Q: The target is a TonB C-terminal domain-containing protein from Pseudomonadota.

Target sequence: MPSSDAAYLNNPKPAYPAISKRMGEQGKVVLRVLISADGLPQKVEISQSSGFDRLDRQAQEAVMRWRFVPGKRNGIPESMWNLVPVNFVLE

Starting minibinder: SPEEAERERLMLEFVRLFWEIMDAHHAGAPIADVFKIYQKFRGVAEKLGLSDEFVHQVMAGNNAELDRRLDAALREAQQ

Predicted structure:
């Protein structure tokens, strides 16, 4: 019934590193994530770097701790690569 | 294979539309205009077989307030 209740799938967003905030570092990271049929991130690779290692590593580390609902092929959960974009922008 | 190429194309389109949403919002576009892009984004996610939860994680992981507004707008449009 509460199928949209994100509490049990509440993955913390990647924190903006304090050093990166102070240095004004911003960028777009695209992660390539292998998500198992059970929703576990098996591999998290940088597909497109932000241009700053600190931001890239932060995104990668955070997403490795995420839990996903697996992708489906013909209605059947299976292991799949997905792209996960992460935007680091200062306000 | 053609299937692999199509999936790759859709994944790149998913990212492209995501950036378009974030860029439009950052530029101060009205929520209604961002929502039009969001609808296309959700359509591509559906073709990829991505769950609503996955899309929510990607959106909220970048801008939780925008996620709430667009998700609410989507639910209203579907009723």
């Amino acid at each position: 019934m509460p199928s949209s209740d994100a509490a049990y799938l509440n993955n913390p967003k990647p924190a903006y590193p304090a050093i990166s905030k102070r240095m004004g570092e911003q960028g777009k990271v695209v992660l390539r994530v292998l998500i198992s049929a059970d929703g576990l991130p098996q591999k998290v690779e940088i597909s497109q770097s932000s241009g700053f290692d600190r931001l890239d590593r932060q995104a990668q580390e955070a997403v490795m701790r995420w839990r996903f609902v697996p992708g489906k092929r013909n209605g059947i959960p299976e292991s799949m690569w997905n792209l996960v974009p992460v935007n680091f922008v200062l306000e | 294979s053609p299937e692999e190429a199509e999936r790759e194309r859709l994944m790149l389109e998913f990212v492209r539309l995501f950036w378009e949403i974030m860029d439009a919002h950052h530029a101060g576009a009205p929520i209604a205009d961002v929502f039009k892009i969001y609808q296309k984004f959700r359509g591509v996610a559906e073709k990829l077989g991505l769950s609503d939860e996955f899309v929510h994680q990607v959106m909220a992981g970048n801008n939780a307030e925008l996620d709430r507004r667009l998700d609410a707008a989507l639910r209203e449009a579907q009723q």

A: Every structure and binding outcome here is a computed prediction, not a measurement.

Q: Binder Glu53, in helix 3, rests against target Leu9 and Val69. How does Glu53Gln rate?

A: Neutral, by prediction, so the starting design remains the baseline. Gln53 touches target Tyr8 and Val69, and the lost charge seems to matter little.

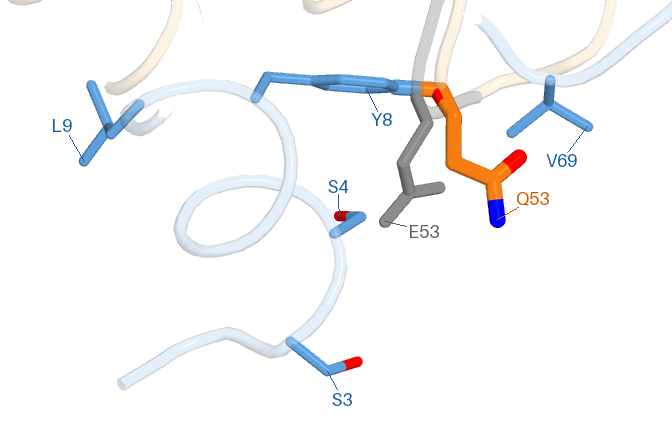
Glu53Gln near target Tyr8, Leu9 and Val69, with the old side chain gray, the new one orange and target residues blue. Dashes in these pictures mark polar contacts in a single prediction; the discussion ignores those that don't recur across predictions.

Q: In binder helix 1, Met11 lies on target Asn82 and Leu83, while Phe14 grazes target Leu83 and Pro85. In helix 3, Phe54 meets target Ile35, Phe68, Asn82 and Val84. Do Met11Leu, Phe14Trp and Phe54Tyr leave binding intact?

A: Yes, and predicted binding improves, making this the baseline. Leu11 keeps target Leu83, Trp14 stays peripheral, and Tyr54 trades target Val84 for a hydrogen bond to the Leu83 backbone. That bond may help, but no mutation is isolated.

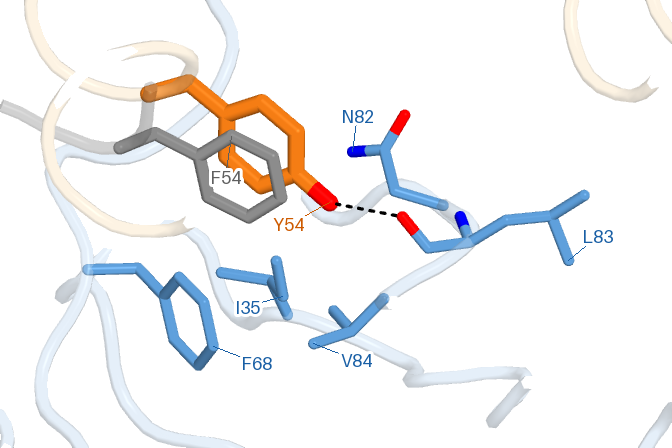
Phe54Tyr among target Ile35, Phe68, Asn82, Leu83 and Val84.

Q: Tyr54Phe removes that hydrogen-bonding hydroxyl, and Ala60Arg replaces a helix 3 residue that brushes target Asn11. Is binding up, down or flat?

A: Flat in the prediction, so neither is kept. Phe54 regains target Val84, and Arg60 just reaches target Leu9. Unless the mutations offset each other, the hydroxyl is dispensable.

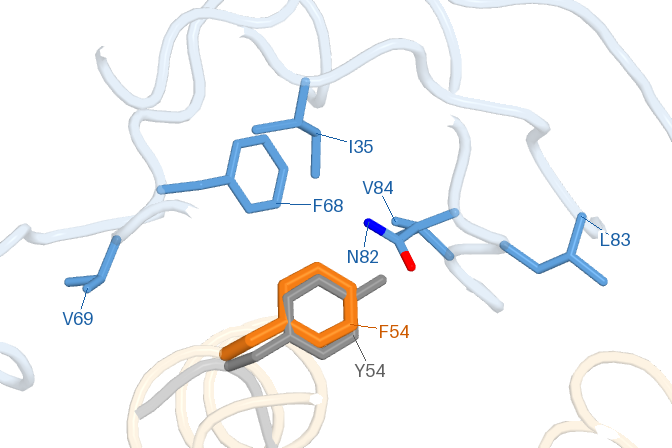
Tyr54Phe beside target Phe68, Asn82, Leu83 and Val84.

Q: Binder Trp19, in helix 1, covers target strand residues Lys28 to Val30 and Pro85 to Asn87. Does Trp19Phe compromise recognition?

A: No, predicted recognition improves, and this becomes the baseline. Phe19 keeps target Lys28, Val30, Pro85 and Asn87 but gives up Val29 and Val86. The smaller, wholly nonpolar ring may sit more comfortably on this patch.

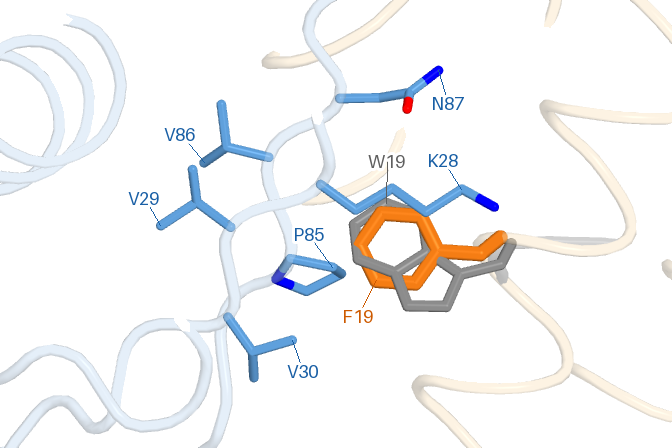
Trp19Phe against target Lys28, Val30, Pro85 and Asn87.

Q: Along the same helix, Val15 touches target Val30, Leu83 and Pro85, and Met22 touches target Asn87. Following Val15Ser and Met22Leu, how does the binder compare with the baseline?

A: It is predicted to bind worse. Ser15 reaches only target Pro85, while Leu22 retains Asn87 and binder Phe19 adds target Val86. Lost hydrophobic packing at position 15 is the likelier cause.

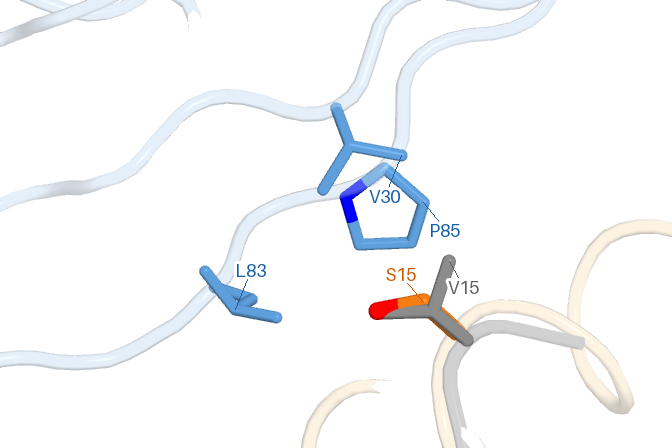
Val15Ser facing target Val30, Leu83 and Pro85.

Q: Binder Val15 and Phe19 share target Val30 and Pro85. Do Val15Leu and Phe19His strengthen or weaken the complex?

A: They weaken the modelled complex greatly. Leu15 loses target Leu83, His19 keeps only target Lys28, and binder Met22 leaves target Asn87. Polar histidine probably suits this hydrophobic surface poorly, though the longer leucine may also contribute.

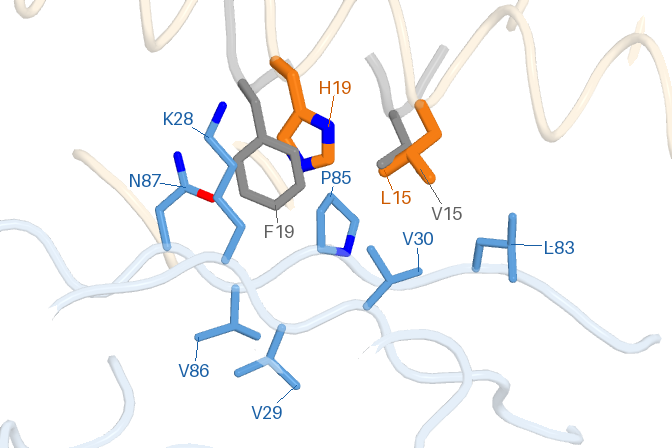
Phe19His and Val15Leu near target Lys28, Val30, Leu83 and Pro85.

Q: Binder Leu11 rests on target Leu83, and Phe19 spans target Lys28, Val30, Pro85 and Asn87. How do Leu11Val and Phe19Lys rate?

A: Very harmful, by prediction. The binder has no reliable placement, so new contacts cannot be read. Putting a positive charge on a hydrophobic patch beside target Lys28 is a plausible cause.

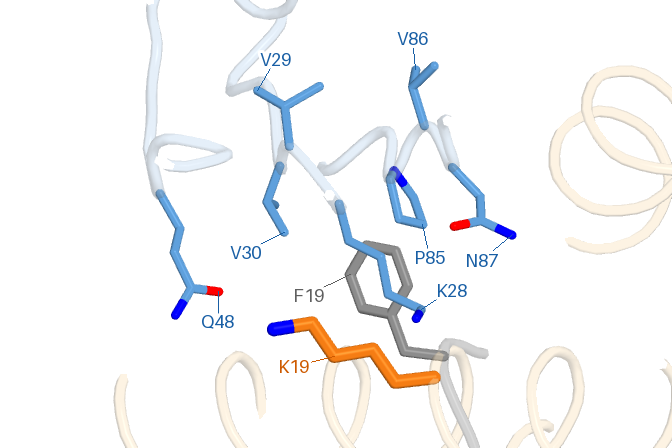
Phe19Lys with target Lys28, Val30, Pro85 and Asn87.

Q: Binder Leu12, in helix 1, also leans on target Leu83. Does Leu12Glu leave binding intact?

A: Yes, predicted binding is essentially untouched, and the baseline stands. Glu12 only skims target Leu83, suggesting a rim position where a charge can stay in water.

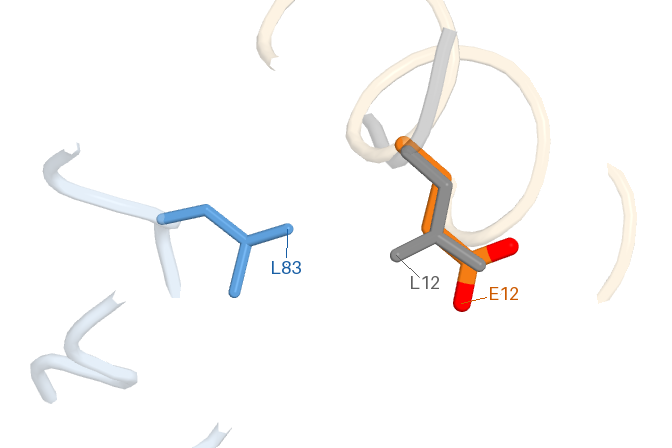
Leu12Glu beside target Leu83.

Q: In helix 1, binder Glu8 has no steady partner and Phe18 touches target Pro85. In helix 3, Gln57 lies on target Phe68 and hydrogen-bonds to the backbone of Arg67 and Val69. Up, down or flat after Glu8Asp, Phe18Trp and Gln57Arg?

A: Flat, as modelled, so none is kept. Asp8 stays free, Trp18 adds target Val86 and Asn87, and Arg57 bonds to the backbone of target Arg67 and Phe68. Binder Phe19 and Met22 lose target Asn87, and Tyr54 loses its backbone bond, so gains and losses may cancel.

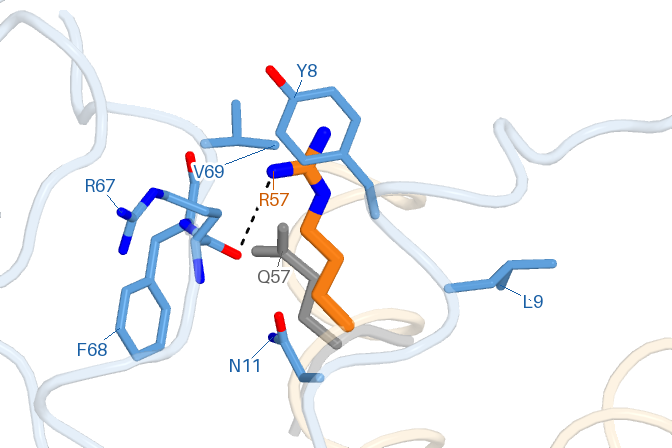
Gln57Arg along target Arg67, Phe68 and Val69.

Q: Binder Leu11 touches only target Leu83, and Ala60 has no steady contact. Do Leu11Gln and Ala60Gly compromise recognition?

A: No, recognition is predicted to improve, and this is the new baseline. Gln11 lies against target Asn82 and Leu83 and hydrogen-bonds to the backbone of Trp81 and Leu83. Gly60 grazes target Asn11, which now bonds to the backbone of binder Gln57, and binder Tyr54 moves its bond to target Asn82. The amide may satisfy an exposed strand edge while glycine allows a closer approach, but their effects cannot be separated.

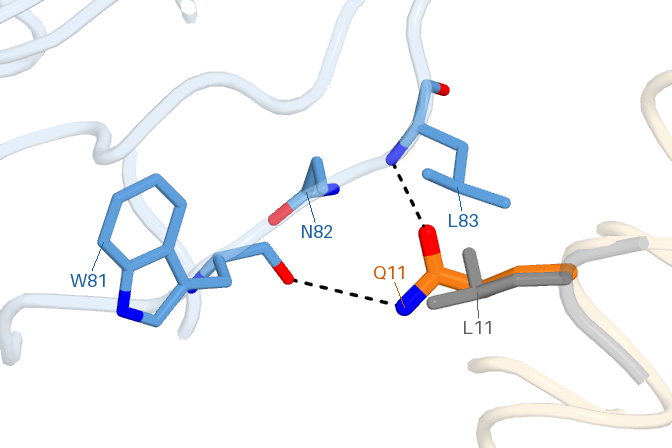
Leu11Gln along target Trp81, Asn82 and Leu83.

Q: Binder Glu53 now touches just target Val69. Following Glu53Asn, how does the binder compare?

A: It is expected to bind comparably, leaving the baseline in place. Asn53 only brushes target Tyr8, Leu9 and Val69. As with glutamine, this position seems to contribute little.

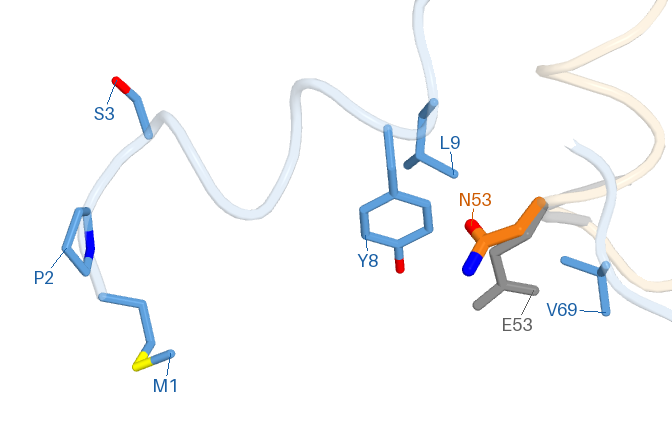
Glu53Asn near target Tyr8, Leu9 and Val69.

Q: Binder Arg7, in helix 1, hydrogen-bonds to target Asn82 and the Trp81 backbone. Gln11 bonds to the same strand, and Phe19 covers the patch around target Val30. Do Arg7Asn, Gln11Met and Phe19Leu strengthen or weaken the complex?

A: They weaken it sharply in the prediction. Asn7 has no steady contact, Met11 touches target Leu83 without hydrogen bonds, and Leu19 keeps only target Lys28. Three anchors loosen together, so the blame cannot be assigned.

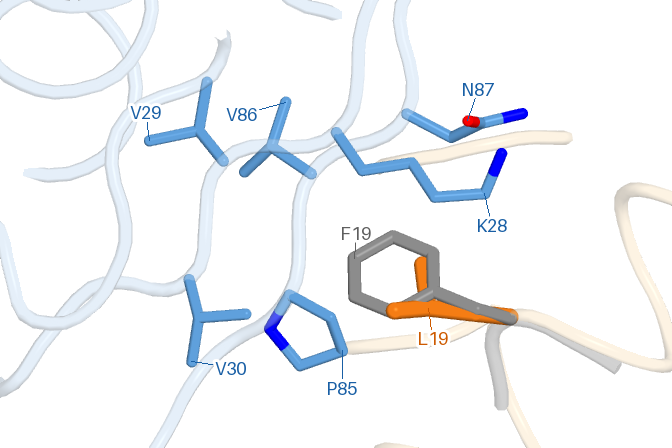
Phe19Leu by target Lys28, Val30, Pro85 and Asn87.

Q: Binder Asp52 in helix 3 and Asp71 in helix 4 have no steady partners, and Gly60 grazes target Asn11. How do Asp52Ser, Gly60Arg and Asp71Glu rate?

A: Harmful, by prediction. Ser52 and Glu71 stay out of contact, while Arg60 forms a salt bridge with target Asp5 and touches Ala7. These contacts do not explain the decline. Arginine was tolerated when replacing alanine, so perhaps it forfeits an advantage of glycine.

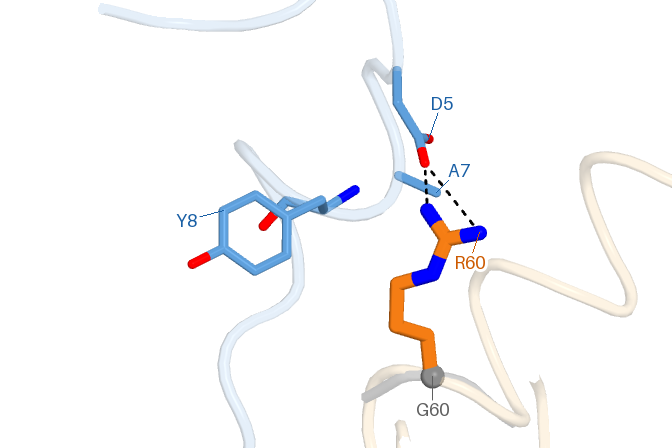
Gly60Arg with target Asp5, Ala7 and Tyr8.

Q: Binder Gln11 bonds to the backbone of target Trp81 and Leu83, Phe18 touches target Pro85, and Asn62 in helix 3 bonds to the backbone of target Pro85 and Asn87. Do Gln11Asn, Phe18Tyr and Asn62Leu leave binding intact?

A: No, predicted binding is impaired. The shorter binder Asn11 bonds only to target Leu83, Tyr18 keeps target Pro85, and Leu62 swaps its bonds for contact with target Trp66. Binder Gly61 gains a backbone bond with target Lys13, but Met22 and Val58 lose their contacts. Leaving the strand's backbone unpaired is the likely cost.

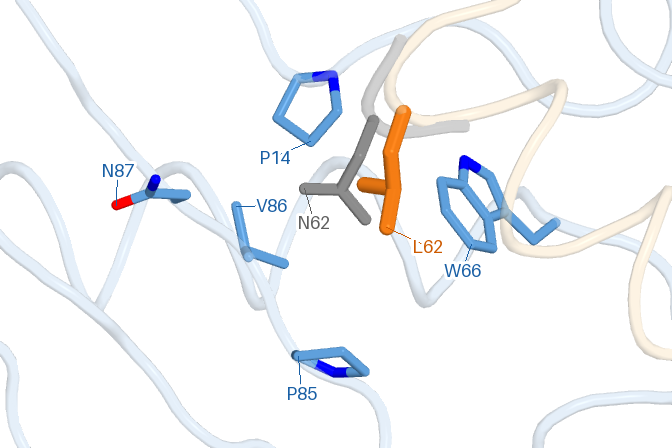
Asn62Leu near target Trp66, Pro85 and Asn87.

Q: Binder Val15 sits on target Val30, Leu83 and Pro85, Phe18 on target Pro85, and Gly60 beside target Asn11. Up, down or flat after Val15Ile, Phe18Trp and Gly60Tyr?

A: Far down, as modelled. Ile15 loses target Val30, Trp18 adds target Asn87, and Tyr60 meets target Tyr8 and Leu9. Binder Gln11 loses its bond to target Trp81, and Phe19 and Met22 lose target Asn87. Trp18 appeared in a neutral variant, so added bulk at 15 or 60 is more suspect.

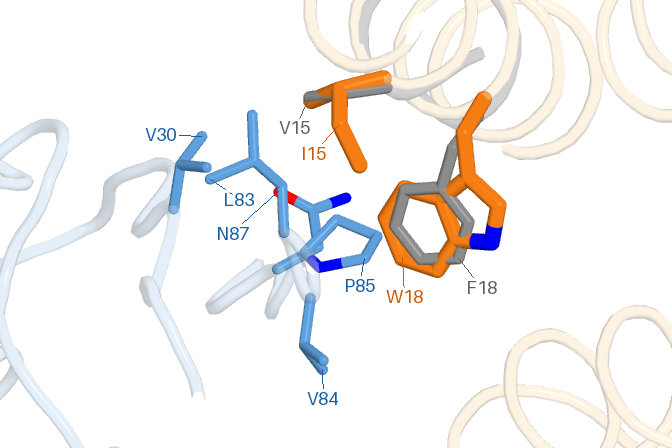
Val15Ile and Phe18Trp near target Val30, Leu83, Pro85 and Asn87.

Q: Binder Tyr54 rests on target Phe68 and bonds to Asn82. Gly61, also in helix 3, lightly touches target loop residues Asn11 to Pro14 and Trp66. Do Tyr54Val and Gly61Trp compromise recognition?

A: Yes, severely, in the prediction. Val54 only grazes target Val69. Trp61 contacts target Asn11, Lys13 and Trp66 and bonds to the Asn11 backbone, but binder Gln57 loses target Phe68 and its bond to Val69. Removing one ring and wedging in another probably unseats helix 3.

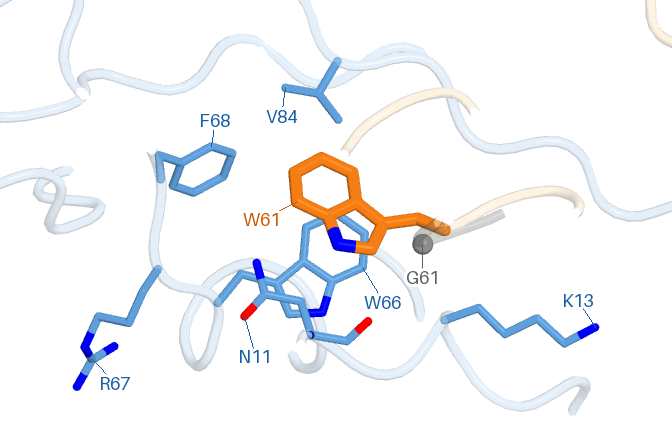
Gly61Trp among target Asn11, Lys13 and Trp66.

Q: Which design is best overall?

A: The baseline carrying Met11Gln, Phe14Trp, Trp19Phe, Phe54Tyr and Ala60Gly relative to the start. It is predicted to bind far better than the starting design, with a confidently modelled interface.

Final sequence: SPEEAERERLQLEWVRLFFEIMDAHHAGAPIADVFKIYQKFRGVAEKLGLSDEYVHQVMGGNNAELDRRLDAALREAQQ

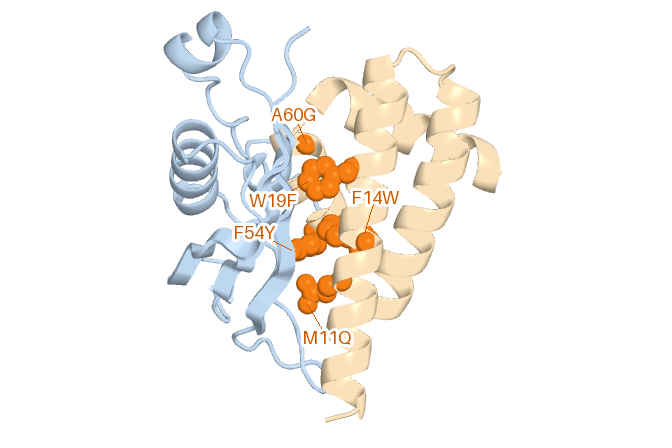
The whole final complex, with the target pale blue, the binder pale orange and side chains that differ from the start as orange spheres.

Q: What does this target want from a binder?

A: The predictions favor hydrogen bonds along the target strand from Trp81 to Asn87, supplied by binder Arg7, Gln11 and Asn62. They also favor hydrophobic cover for target Val30, Leu83 and Pro85, from a compact valine at binder position 15 and phenylalanines at 18 and 19. Phe19 is the only gain isolated by a single mutation. Nearby, binder Asp23 pairs with target Lys28.

On helix 3, the predictions favor an aromatic ring at 54 against target Phe68, a hydrogen-bond donor at 57 for the target backbone around Arg67, and glycines at 60 and 61. Binder positions 12 and 53 tolerate the polar replacements tried.

They disfavor histidine, lysine or leucine at 19, resizing Val15, removing the strand's hydrogen-bond partners and adding bulk at 60 or 61, though each warning comes from variants with several mutations.